Q: The target is the ubiquitin and WLM domain-containing metalloprotease SPCC1442.07c from Schizosaccharomyces pombe, possibly just one domain of it.

Target sequence: GSIYTFNELVVLDYPHKDRALRYLERLRDDTGIKKIMDSHRWTVPLLSEMDPAEHTRHDSKTLGLNHNQGAHIELRLRTDRYDGFRDYKTVKSTLIHQLTHNVHGEHDSSFWELFRQLTKEADAADLL

The 64-residue starting minibinder: MSLTPEQADRLIRDFLASLPDRPGYRANKLVEVRDAETGRSFLVGLIAERDAEARASLKRITPL

Where is the site?

A: It centres on the target's strand residues S60 to H67, which pair with the binder's first strand. Nearby helices contribute H55, H97, H101 and W112, and loops add R57, D59, N68 and G105 to H107. All structures here are computed, as is every verdict on whether a substitution helps binding, hurts it or leaves it alone.

Q: Each round alters the incumbent, the best design so far. What does K29R do in the binder's first strand?

A: Predicted affinity falls sharply. Lysine rests against the target's T62 and L65, and arginine keeps both the charge and those neighbours. Its broader tip may fit less well, but the contacts do not explain the loss.

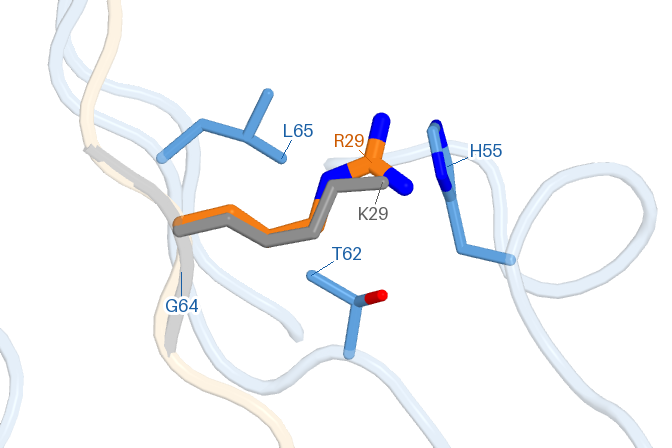
K29R beside target H55, T62, G64 and L65, with the old side chain gray, the new one orange and target residues blue. Here and below, any dashes link polar atoms that lie close in one sampled model; the text goes by what most predictions agree on, which may be fewer bonds.

Q: And A27S, in the same strand?

A: The modelled interaction is essentially unchanged. Alanine only grazes the target's N66 and H67, while serine's hydroxyl hydrogen-bonds to H67. That bond may merely repay the cost of taking the hydroxyl out of water. Alanine stays.

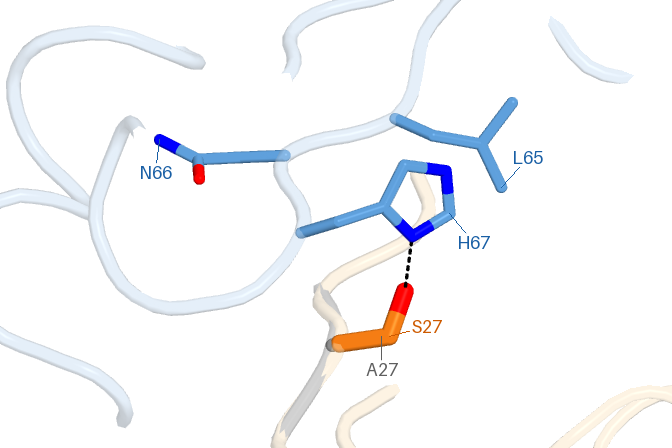
A27S with target L65, N66 and H67.

Q: What about P63L, in the binder's third strand?

A: It is predicted to stabilize the complex, and this design becomes the incumbent. Neither proline nor leucine makes lasting contact with the target, so the benefit is probably indirect. Leucine restores a backbone NH and relaxes proline's constraint, which may help the binder's end settle. In the new incumbent, binder R60 forms a salt bridge with target E106, and binder L64 lies against target H107 and W112.

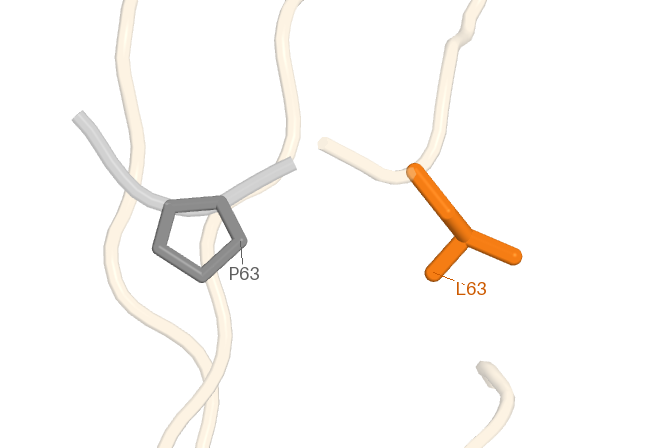
P63L, with the old binder laid onto the new pose and no target residue near enough to draw.

Q: With L63 carried forward, how does D14N fare in the binder's first helix?

A: The modelled interaction gets weaker, so aspartate stays. Its salt bridge with target R57 gives way to a glancing touch from neutral asparagine. The binder's far end also rearranges: R60 loses target E106 and L64 loses H107, while K59 bonds to the H107 backbone and I61 meets H107 and W112. Either change could contribute.

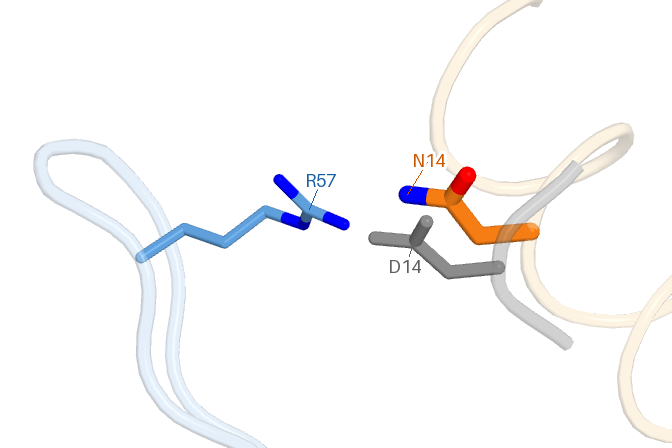
D14N with target R57.

Q: Back in the first strand, what comes of N28E?

A: Predicted affinity holds about level, and the incumbent stands. Glutamate gives up asparagine's hydrogen bonds to target H101 and the G105 backbone, but still pairs with the N66 backbone and leans on H101. Those retained contacts seem to matter more than the side-chain bonds.

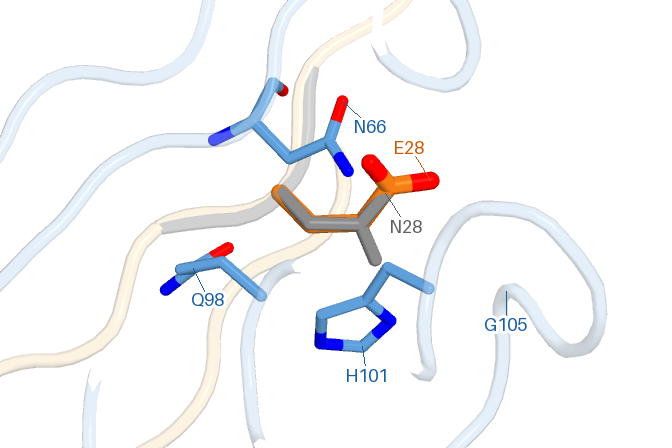
N28E with target N66, Q98, H101 and G105.

Q: What happens with D14S?

A: There is no appreciable change in predicted affinity, and D14 is kept. Serine has no persistent target contact, so the salt bridge to R57 appears dispensable. Its loss alone therefore cannot account for D14N, where the rearranged end of the binder is a more plausible cause.

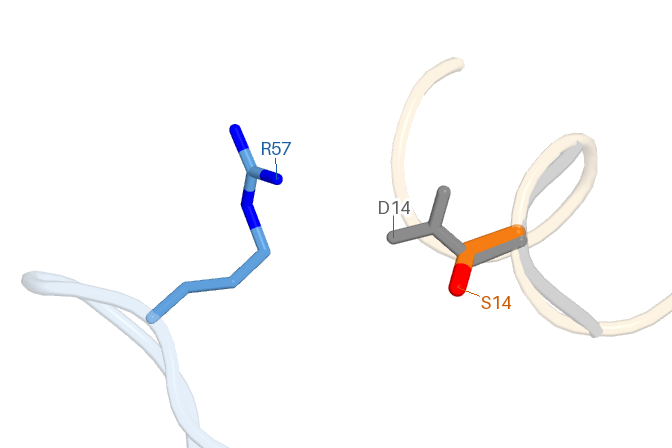
D14S with target R57.

Q: How does E32P do, further along the first strand?

A: It is predicted to destabilize the complex severely. Glutamate pairs with the backbone of target K61, forms a salt bridge with its side chain and rests against K61 and L63. The proline variant cannot be placed reliably on the target. Proline lacks a backbone NH, so disrupted strand pairing is a reasonable inference, though an unconfirmed one.

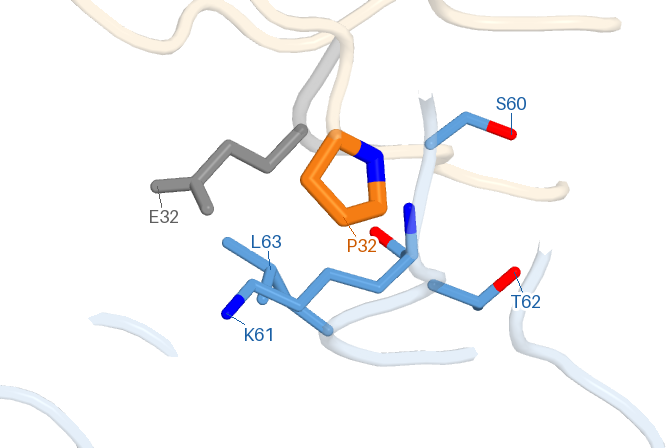
E32P, with the variant laid onto the earlier design's pose beside target S60, K61, T62 and L63.

Q: And L30V, in the middle of that strand?

A: Predicted affinity falls. Leucine bonds to the backbone of target L63 and G64 and lays its side chain against L63 and H97. Valine keeps the backbone bonds and the H97 contact but no longer reaches the L63 side chain, suggesting a poorer hydrophobic fit.

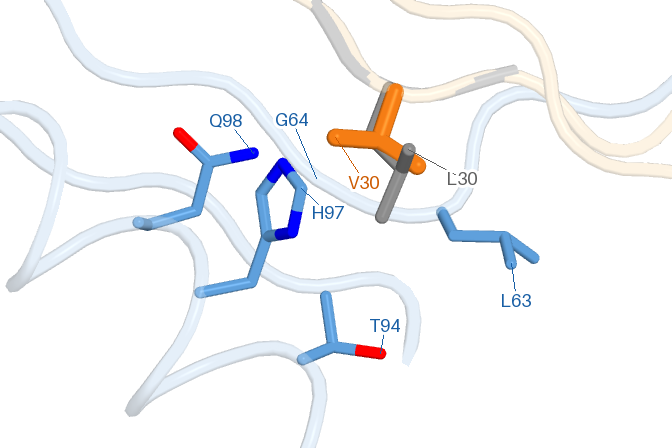
L30V with target L63, G64, T94, H97 and Q98.

Q: What does L30I give?

A: The modelled interaction gets weaker here too, so leucine remains. Isoleucine keeps all of leucine's contacts and adds target T94 and Q98, so lost reach cannot explain both results. Valine and isoleucine both branch next to the backbone, a shape that may suit this spot less well. The binder's end also shifts, with K59 and I61 taking over from R60 and L64 around target E106, H107 and W112, which clouds the cause.

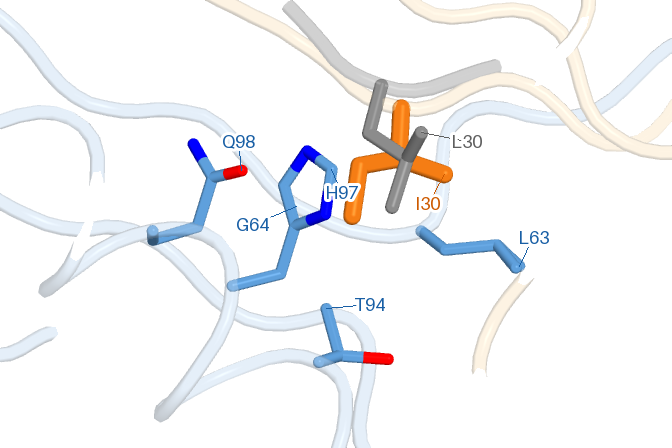
L30I with target L63, G64, T94, H97 and Q98.

Q: What is the effect of Y25Q, near the start of the first strand?

A: Predicted affinity rises, and Q25 joins L63 in the new incumbent. Tyrosine hydrogen-bonds to target H67 and lies against H67 and N68, whereas glutamine hydrogen-bonds to N68. Meanwhile, binder A27 settles against H67, and binder K29 gains a hydrogen bond to target H55. A slimmer polar side chain may suit this polar edge and let the strand seat better.

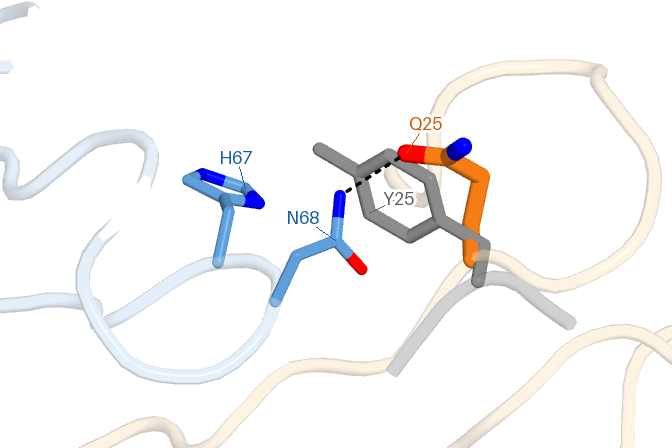
Y25Q with target H67 and N68.

Q: Next door, what about G24A?

A: The modelled interaction gets much weaker. Glycine just brushes target N68, and alanine has no stable contact. Binder R26 picks up target Q69 and the H101 backbone, A27 leaves H67, and K29 switches its hydrogen bond from H55 to T62. Glycine may allow a backbone shape that alanine resists, with effects that travel along the strand. It stays.

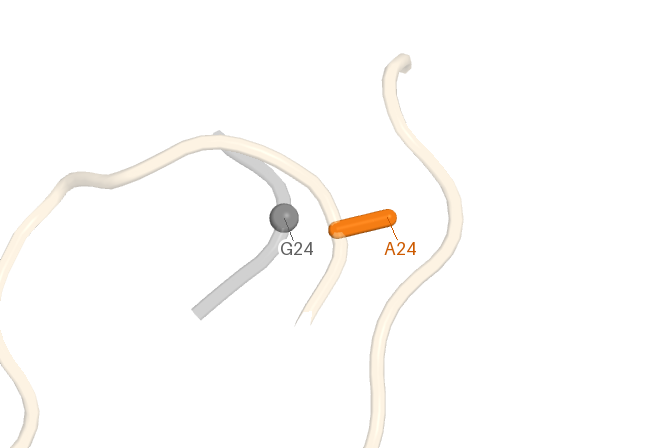
G24A, with no target residue near enough to draw.

Q: How does R26S turn out?

A: Predicted affinity barely moves, and the incumbent keeps arginine. Both residues hold target N68 through their backbone, and serine adds a hydrogen bond to Q69. The main chain seems to do the work here, with little need for a long, charged side chain.

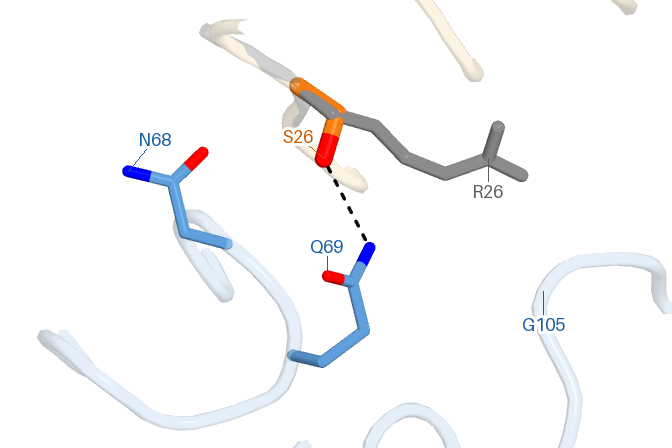
R26S with target N68, Q69 and G105.

Q: Returning to binder position 32, what does E32Y do?

A: Predicted affinity drops steeply. The incumbent's glutamate pairs with the target's K61 backbone and touches L63, though it no longer shows the salt bridge. With tyrosine, no trustworthy binding arrangement emerges. It can still donate a backbone hydrogen bond, so its bulky ring may be the problem, but that remains a guess.

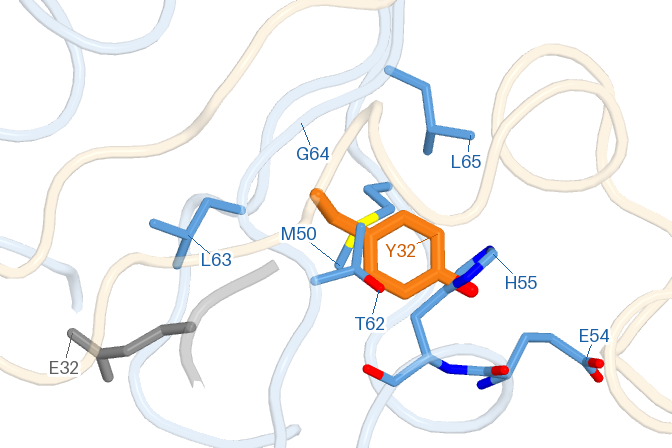
E32Y, with the variant laid onto the earlier design's pose beside target M50, E54, H55, T62, L63, G64 and L65.

Q: And E32Q?

A: The complex is predicted to be about as stable as before, and E32 is retained. Glutamine preserves the pairing with target K61 and the contact with L63, so shape appears to count for more than charge. Binder K29 loses its bond to target H55 and R60 no longer nestles against E106, at no evident net cost.

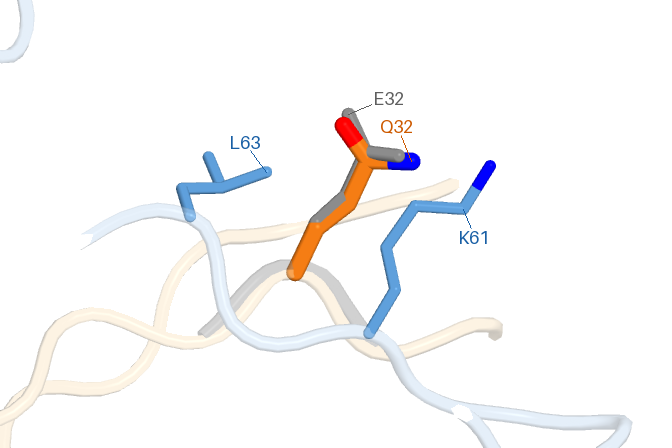
E32Q with target K61 and L63.

Q: What follows from L64Y, at the binder's C-terminus?

A: It is predicted to destabilize the complex greatly. Like leucine, tyrosine sits against target H107 and W112, and it adds a hydrogen bond to H107. However, binder R10 loses its packing with target R57, A27 with H67, and K29 loses its bond to H55. Accommodating the larger ring may unsettle the rest of the interface.

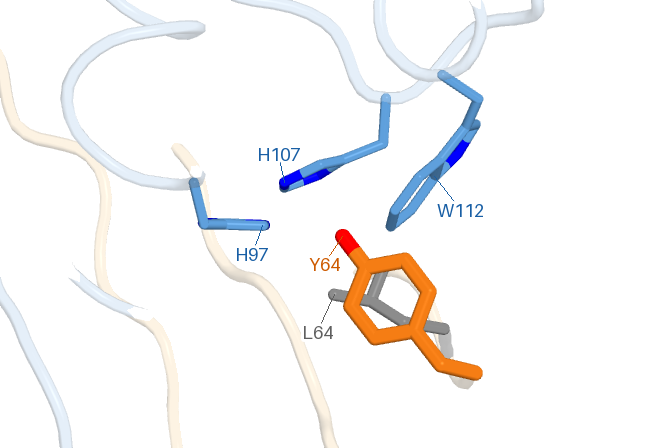
L64Y with target H97, H107 and W112.

Q: What about L64S?

A: Predicted affinity falls a long way, and leucine stays. Serine loses hold of target H107 and W112, which binder I61 and L63 respectively take up. Binder A27, K29 and R60 also lose contacts with target H67, H55 and E106. Together with the tyrosine result, this suggests that those target rings favor a medium-sized nonpolar partner.

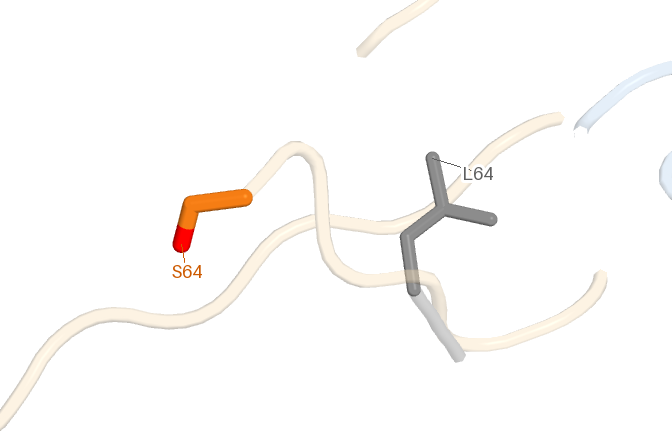
L64S, with the old binder laid onto the new pose and no target residue near enough to draw.

Q: Which design is best overall?

A: The one carrying Y25Q+P63L. Its predicted affinity is far above that of the starting design, and its interface is modelled with confidence.

Final sequence: MSLTPEQADRLIRDFLASLPDRPGQRANKLVEVRDAETGRSFLVGLIAERDAEARASLKRITLL

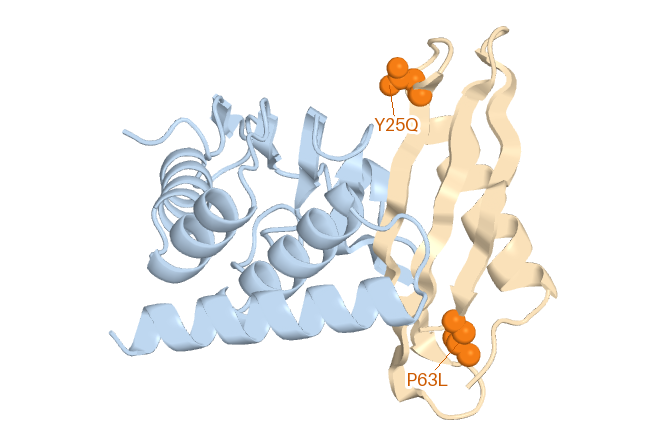
The whole final complex, with the target pale blue, the binder pale orange and the side chains changed from the start as orange spheres.

Q: So what does this target want from a binder?

A: The predictions favor a strand whose backbone, at binder positions 26, 28, 30, 32 and 34, pairs along the target from N68 to D59. On that strand they favor leucine at 30 against target L63 and H97, lysine at 29 beside T62 and L65, and glutamate or glutamine at 32. At its start, they prefer glycine at 24 and glutamine over tyrosine at 25, facing target N68. At the binder's end, leucine does best both at 64, against target H107 and W112, and at 63, where it seems to act indirectly.

Binder positions 26, 27 and 28 tolerate the polar replacements tried, and 14 accepts serine but not asparagine. The predictions argue against alanine at 24, arginine at 29, valine or isoleucine at 30, proline or tyrosine at 32, and tyrosine or serine at 64. They reward a well-seated strand and well-fitting side chains more than simply adding contacts.